Side-chain changes in a minibinder against a Bacillaceae phosphohydrolase

The target, a Bacillaceae phosphohydrolase or one domain of it: MNSVDKAIQFAACAHEGQYRKGTDIPYITHPFTVSMMLQKEGATVEQVVAGLLHDTVEDTDVTYSIVEKEFGEEIGNLVRACSESDKSASWEERKQETILKMKHVDEKAIPIILADKIHNLSSSYQDYLVVGDRIWDRFNRGKDQQQWYYESLVQAMKERGVQGSLFDEFAELVKNMFS

The starting binder, 70 residues long: SVSPEMIRIAAKAFGSELESLRGKVGPDPARRAQYESVERKLAELRAAPVEKQPALFQDLFDSFLDYLMS

Here is the predicted structure of the unmutated complex.
């Protein structure tokens, strides 16, 4: 079994019984979409595998030790670079940490982070197309908080000097969602 | 590089996602045509012999990503 097939099986098992928020869509569709976006962009096998695994530690009982044992240190380090350090912190604290880490995060993780954010924001945009601006009326800080987060990420990546088609797609999506 | 078994698993999961999106397509004929094109490509993948599935899976995925991002 090649490393990509191994990672698909590992992630599918880890995310078993999990669903995309508010849907009956199996959660595995998210890491699989991230990995396919990375393959399309010519990412390394290690980046594609890390994309498949990037939520396993954050959202399941999988540990960094298990990922390193099964897939090696490079992939383990990439998964760590894509993960939040404290899931018990507030939403704002967790997103502020993600914004700030763009300054120093491993350059190899940047395409993985971009693909992850593109897929998540695209999913939110599809919901927006159904209910329009009324979705924001249900949240006392929903649109403004989401806009702050995504615009700050774009700015942090610009300051880091991030370039390429994934970044251009992400920046355009952020513009389209919040303009 | 994705095996036929993994393509089958992924196609099942994306089929569920497409079904969930069906009610969200809206009235725009261009958006509806894009959605229906993705549906046809999934059906084509499921009907295809194993040796054609990798290329058809990539075509399905590209169309699905374009739908989500447009």
């Amino acid at each position: 079994m090649n490393s990509v097939d191994k990672a698909i099986q590992f992630a599918a098992c880890a995310h078993e019984g999990q669903y995309r928020k508010g849907t009956d869509i199996p959660y595995i569709t998210h890491p699989f979409t991230v990995s396919m976006m990375l393959q399309k962009e010519g990412a390394t096998v290690e980046q594609v595998v890390a994309g498949l695994l990037h939520d396993t530690v954050e959202d399941t009982d999988v540990t960094y030790s298990i990922v390193e044992k099964e897939f090696g240190e490079e992939i383990g380090n990439l998964v760590r670079a894509c993960s939040e350090s404290d899931k018990s912190a507030s939403w704002e604290e967790r997103k502020q940490e993600t914004i700030l880490k763009m300054k120093h995060v491993d350059e190899k993780a940047i395409p993985i982070i971009l693909a992850d954010k593109i897929h998540n924001l695209s999913s939110s945009y599809q919901d927006y197309l159904v209910v329009g601006d009324r979705i924001w009326d249900r949240f006392n800080r929903g649109k403004d908080q989401q806009q702050w987060y995504y615009e700050s990420l774009v700015q942090a990546m610009k300051e880091r000097g991030v370039q390429g088609s994934l970044f251009d797609e992400f920046a355009e999506l952020v513009k389209n969602m919040f303009s | 590089s994705v095996s036929p078994e993994m393509i089958r698993i992924a196609a099942k999961a994306f089929g569920s996602e497409l079904e969930s999106l069906r009610g969200k397509v809206g009235p725009d004929p261009a958006r509806r045509a894009q959605y229906e094109s993705v549906e046809r490509k999934l059906a084509e993948l499921r009907a295809a012999p194993v040796e054609k599935q990798p290329a058809l899976f990539q075509d399905l995925f590209d169309s699905f990503l374009d739908y989500l991002m447009s």

The site is mostly helical. The binder's opening loop and first helix lie along target Asp5, Ile8 and Phe32 and reach a target loop bearing Ile25 and Pro26. Its third helix covers target Thr33, Met36 and Met37 and extends to Ile118 and Gln126.

All structures and effects on binding here are computed by a predictive model, and none is measured. Each step alters the working design, meaning the best binder so far.

1. Q: What happens when alanine 13, in the binder's first helix, goes to valine? A: Predicted binding is much weaker, so alanine stays. Ala13 only grazes target Pro26, Ile28 and Thr29, and the valine variant cannot be placed reliably. There may be too little room for a branched side chain.

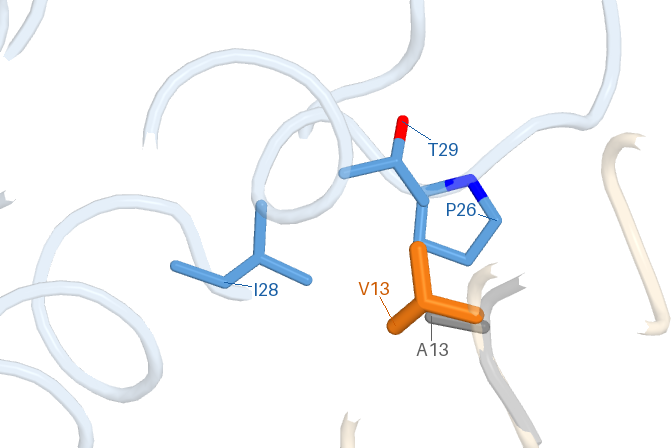
Alanine 13 to valine, laid onto the earlier pose, with the old side chain gray, the new one orange and target Pro26, Ile28 and Thr29 blue. Only one of the repeated predictions is pictured each time, with dashes for its possible hydrogen bonds; the text follows the consensus of the predictions, so the two can differ.

2. Q: How does phenylalanine 61 to isoleucine, in the third helix, fare? A: Computed binding goes down, and the change is dropped. The ring rests against target Thr33 and Met36. Isoleucine is also hydrophobic, but it yields no dependable pose, so contacts cannot explain the loss.

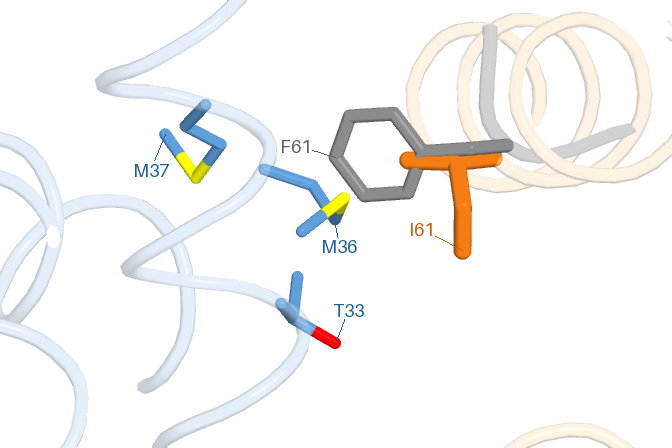
Phenylalanine 61 to isoleucine, beside target Thr33, Met36 and Met37.

3. Q: What about serine 16 to valine, in the first helix? A: This is expected to enhance affinity, and Val16 enters the working design. Both residues touch target Pro26. A nonpolar side chain probably suits proline's hydrocarbon ring better than a hydroxyl does.

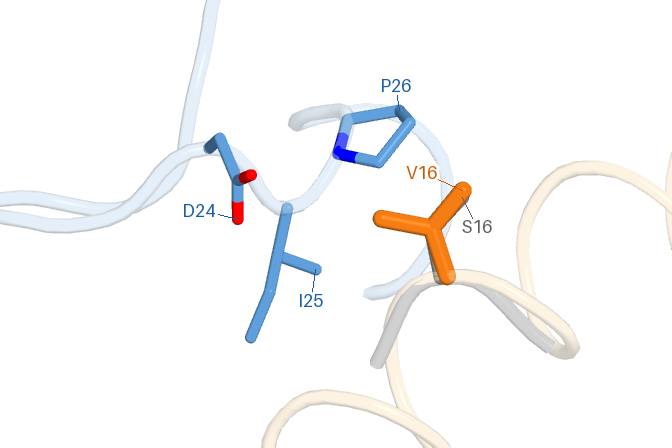
Serine 16 to valine, beside target Asp24, Ile25 and Pro26.

4. Q: What follows from valine 2 to leucine in the opening loop, with methionine 6 to serine in the first helix? A: Predicted binding is much stronger, and both are kept. Val2 touches target Ile8, while the longer leucine also reaches Phe32. Met6 lies against target Asp5, Ile8 and Gln9, whereas serine keeps Ile8 and hydrogen-bonds to Asp5. Binder Ile9 also gains contact with target Ala12. Wider hydrophobic coverage and the new bond may both help, but their shares cannot be separated.

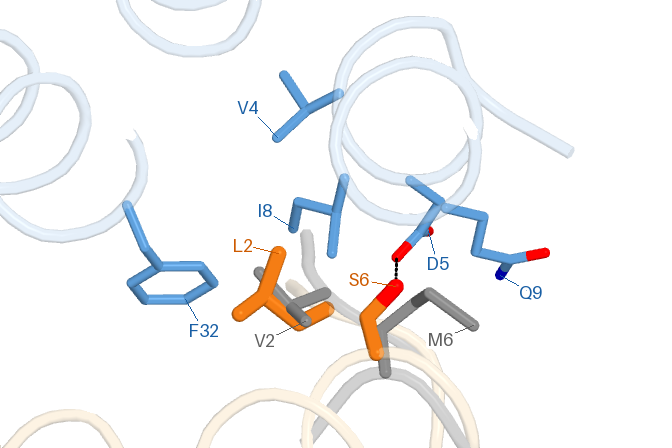
Valine 2 to leucine and methionine 6 to serine, near target Asp5, Ile8, Gln9 and Phe32.

5. Q: Suppose we take serine 6 to arginine, phenylalanine 14 to tyrosine and methionine 69 to tyrosine? A: Computed binding goes down sharply, and none is retained. Arg6 trades serine's hydrogen bond for one to the backbone of target Asp5. In the first helix, Tyr14 keeps the ring's contacts with target Thr29 and Phe32 and adds hydrogen bonds to Thr29 and Thr33. In the third, Tyr69 keeps target Met37, Ile118 and Ser122 and adds Glu169.

Elsewhere, binder Ile9 loses target Ala12, and binder Phe57 loses target Phe32. The cause is unclear, though new hydrogen bonds need not repay the cost of taking polar groups out of water.

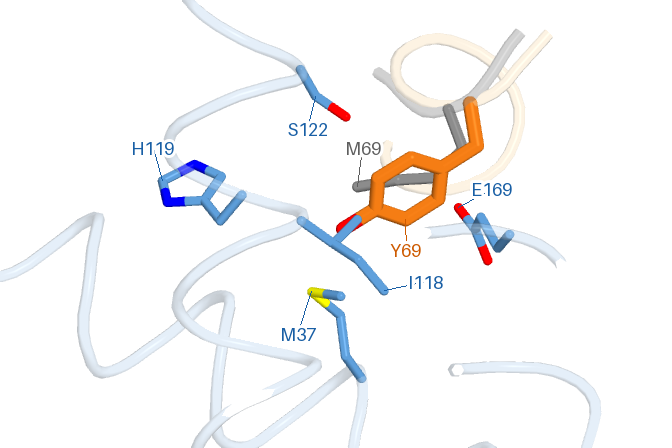
Methionine 69 to tyrosine, among target Met37, Ile118, Ser122 and Glu169.

6. Q: What does serine 3 to alanine do in the opening loop? A: Predicted binding is about the same, and serine remains. The side-chain hydrogen bond to target Asp5 gives way to simple packing while the backbone bond persists, suggesting that the hydroxyl is dispensable.

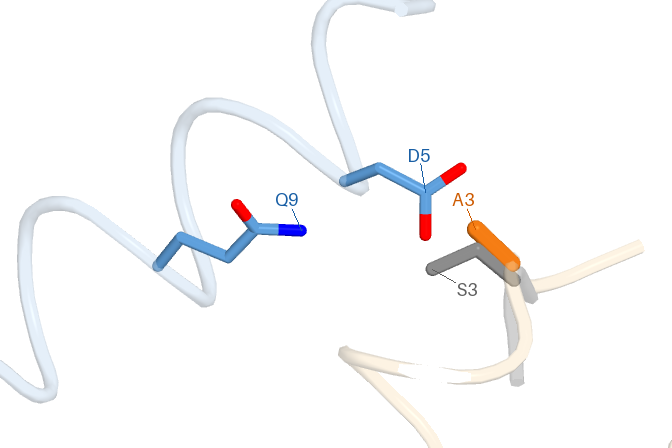
Serine 3 to alanine, beside target Asp5 and Gln9.

7. Q: And leucine 68 to asparagine, near the end of the third helix? A: Computed binding holds roughly level, so the working design keeps leucine. Either residue hydrogen-bonds to target Gln126 through its backbone, which may be why the swap matters little.

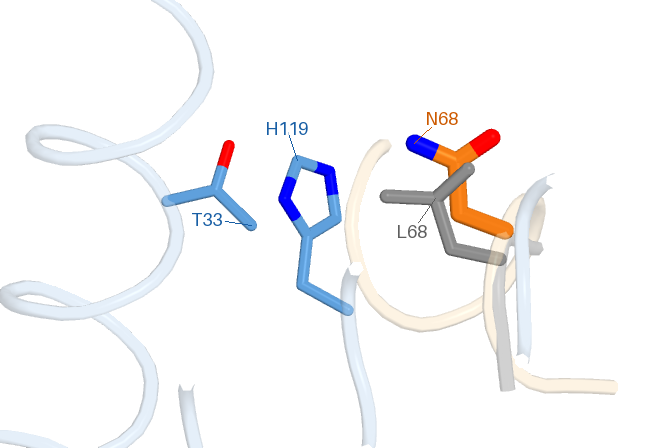
Leucine 68 to asparagine, with target Thr33 and His119.

8. Q: What comes of combining serine 3 to asparagine, phenylalanine 57 to isoleucine and phenylalanine 61 to valine? A: Predicted binding is stronger, and all three carry forward. Asn3 keeps the backbone bond to target Asp5 but lacks serine's side-chain bond. In the third helix, Ile57 still meets target Phe32, and Val61 still meets Phe32, Thr33 and Met36.

Binder Gln58 now touches target Met36 and bonds to its backbone, and binder Leu21 reaches target Ile25, although salt bridges to target Asp127 and Lys40 disappear. Smaller side chains may let the helix settle better. Size alone is not the explanation, however, given isoleucine's result at position 61 in step 2.

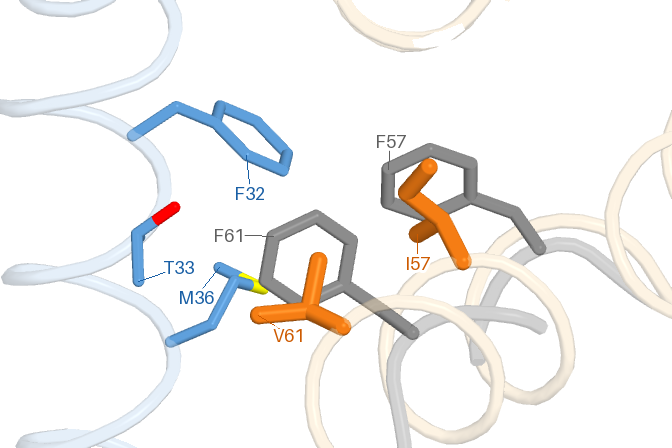
Phenylalanine 61 to valine and phenylalanine 57 to isoleucine, against target Phe32, Thr33 and Met36.

9. Q: How about serine 6 to alanine, valine 38 to isoleucine and valine 61 to phenylalanine? A: Together they are expected to reduce affinity greatly, and they are set aside. Ala6 still touches target Ile8 but loses the hydrogen bonds to Asp5 and Gln9. Phe61 keeps target Met36 but loses Phe32 and Thr33. Position 38, in the second helix, makes no lasting target contact either way. The losses at 6 and 61 are plausible causes, though neither is isolated.

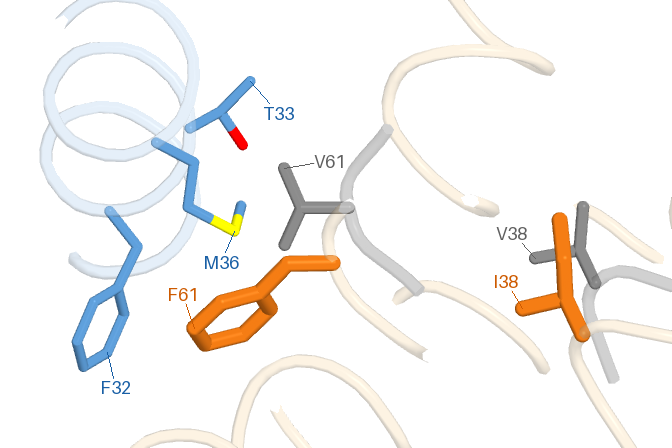
Valine 61 to phenylalanine and valine 38 to isoleucine, with target Phe32, Thr33 and Met36.

10. Q: What is the effect of phenylalanine 14 to isoleucine alone? A: Computed binding goes far down, so Phe14 stays. Its ring lies against target Thr29 and Phe32, whereas isoleucine merely brushes Phe32. Binder Leu2 loses that same target ring too. The shorter, branched side chain seems unable to fill the space.

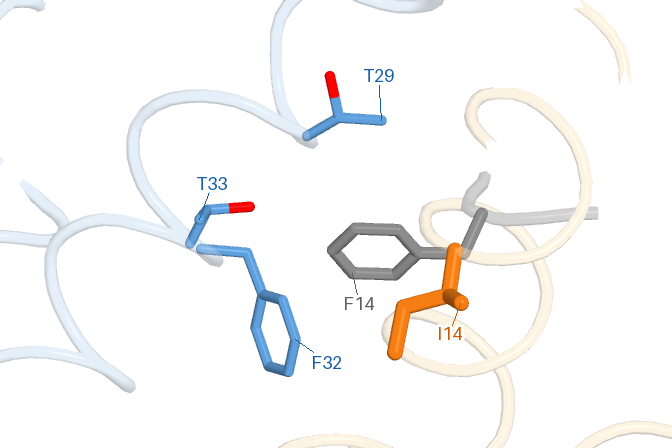
Phenylalanine 14 to isoleucine, beside target Thr29, Phe32 and Thr33.

11. Q: Along the first helix, what of phenylalanine 14 to glutamate, glutamate 17 to valine and leucine 21 to phenylalanine? A: Predicted binding is much weaker, and the working design stands. Beforehand, Phe14 touches target Thr29 and Phe32, Glu17 touches target Ile25 and Thr29, and Leu21 touches Ile25. The variant has no trustworthy pose. A charge in place of the ring could be costly, but the other changes may contribute.

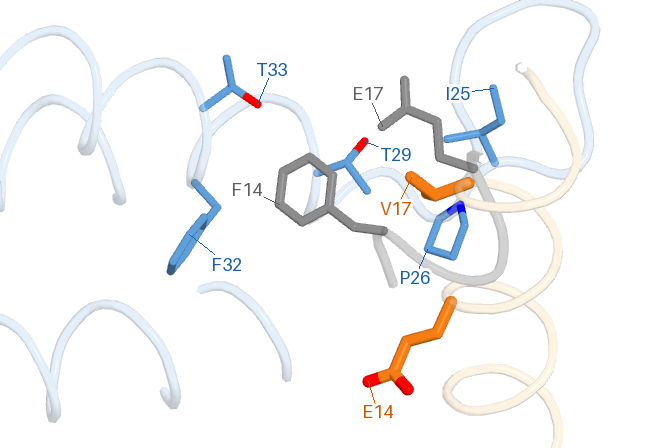
Glutamate 17 to valine and phenylalanine 14 to glutamate, laid onto the earlier pose near target Ile25, Thr29 and Phe32.

12. Q: Where does valine 16 to leucine lead? A: Expected affinity is essentially unchanged, and valine remains. Both contact target Pro26, and the extra carbon finds no new partner. Nonpolar character appears to matter more here than exact shape.

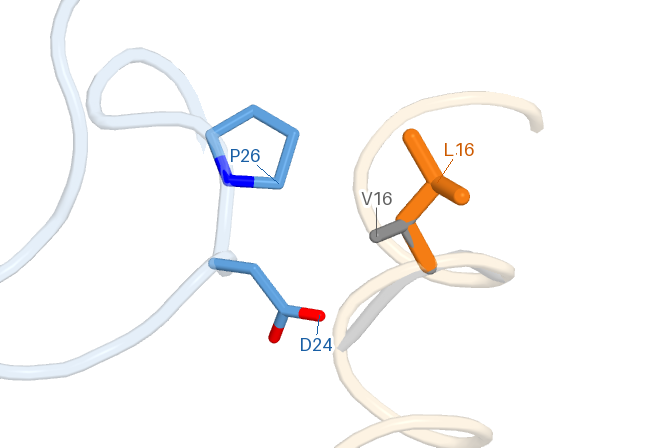
Valine 16 to leucine, beside target Asp24 and Pro26.

13. Q: What if the first helix takes alanine 10 to isoleucine and phenylalanine 14 to leucine? A: Computed binding goes down steeply, and neither is kept. Ile10 adds target Ile8 to alanine's contact with Phe32, but Leu14 hardly reaches the ring's former partners, Thr29 and Phe32. Binder Leu2 and Ile57 also lose target Phe32. This fits a need for the ring, though crowding at position 10 is possible too.

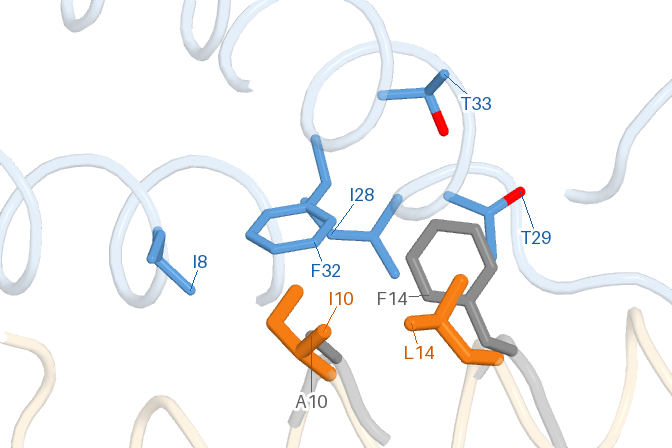
Phenylalanine 14 to leucine and alanine 10 to isoleucine, near target Ile8, Thr29 and Phe32.

14. Q: How does the binder respond to leucine 2 to alanine with glutamine 58 to leucine? A: The pair is expected to reduce affinity markedly and is discarded. Leu2 spans target Ile8 and Phe32, while alanine only skims Asp5. Leu58 gives up glutamine's packing and hydrogen bond with target Met36 and scarcely meets Gln39. Either loss could account for the result.

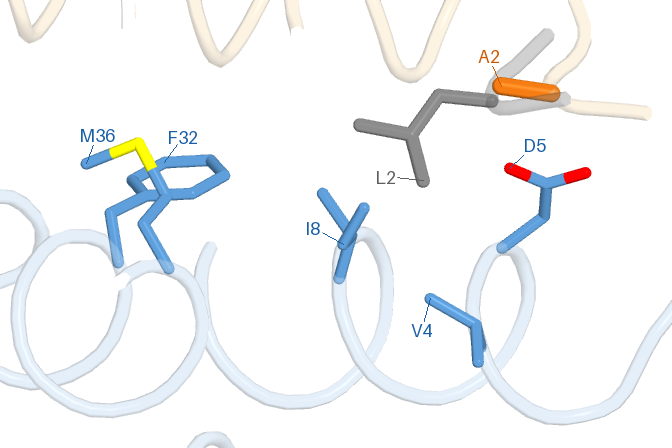
Leucine 2 to alanine, with target Asp5, Ile8 and Phe32.

15. Q: What does glycine 15 to alanine do in the first helix? A: Predicted binding barely moves, and glycine stays. Neither residue has a consistent target contact. Alanine generally favors helices, but no benefit shows here.

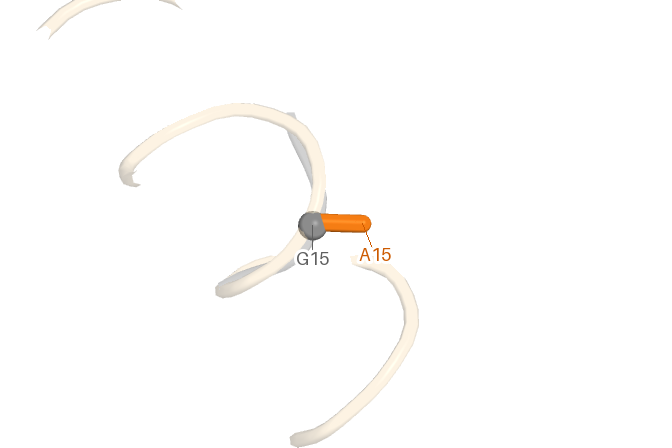
Glycine 15 to alanine, with no target residue near enough to draw.

16. Q: What results from serine 20 to threonine with leucine 68 to proline? A: Computed binding goes down, and both are dropped. In the first helix, Thr20 rests on target Ile25, which serine only grazes. Pro68 loses leucine's packing against target Ser122 and Gln126 and just brushes Tyr125 and Leu129, while binder Tyr67 loses its hydrogen bond to Gln126. Since asparagine is tolerated at 68 in step 7, proline may be disturbing the helix backbone, though its effect is not isolated.

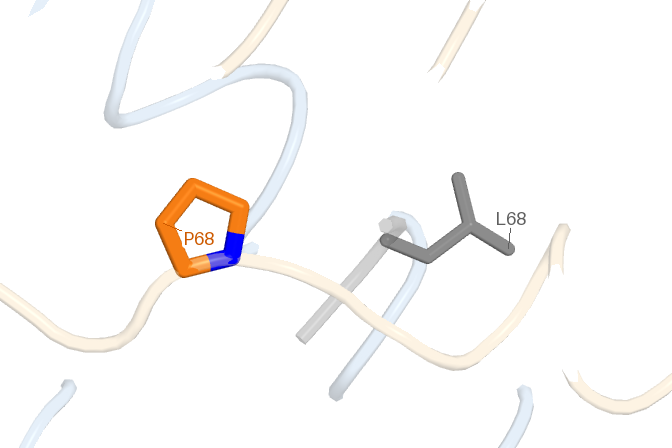
Leucine 68 to proline, with the old binder laid onto the new pose and no target residue near enough to draw.

The best design overall is the one from step 8, which also carries the changes of steps 3 and 4. Its predicted binding is much stronger than the starting binder's, and its interface is modelled with confidence.

Its sequence: SLNPESIRIAAKAFGVELESLRGKVGPDPARRAQYESVERKLAELRAAPVEKQPALIQDLVDSFLDYLMS

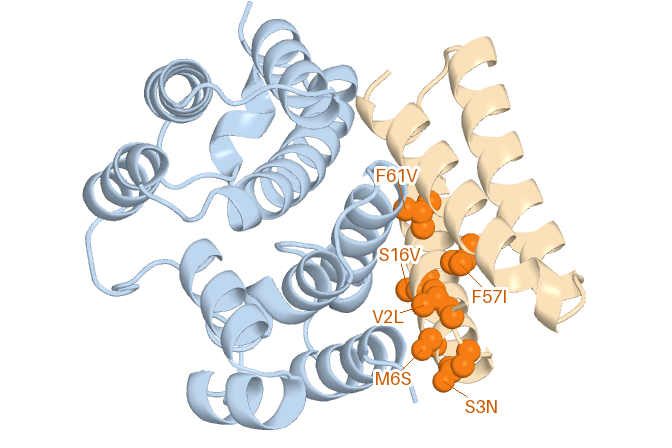
The whole final complex, with the target pale blue, the binder pale orange and side chains that differ from the start as orange spheres.

What, then, does this target want? The predictions favor a hydrophobic cluster around target Phe32, built from binder Leu2, Ala10, Phe14, Ile57 and Val61. The evidence is clearest for the ring at 14, while the aliphatic residues at 2, 57 and 61 are favored as parts of combinations. Beside target Pro26, they favor a small alanine at 13 and a nonpolar valine or leucine at 16. The preferred design also has hydrogen bonds from binder Ser6 to target Asp5 and Gln9, from binder Gln58 to the backbone of target Met36, and from binder Tyr67 to target Gln126.

Binder positions 3 and 15 tolerate alanine. The predictions argue against valine at 13 and against losing the ring at 14. Less directly, they disfavor shortening Leu2, removing the polar groups at 6 and 58, and placing proline at 68.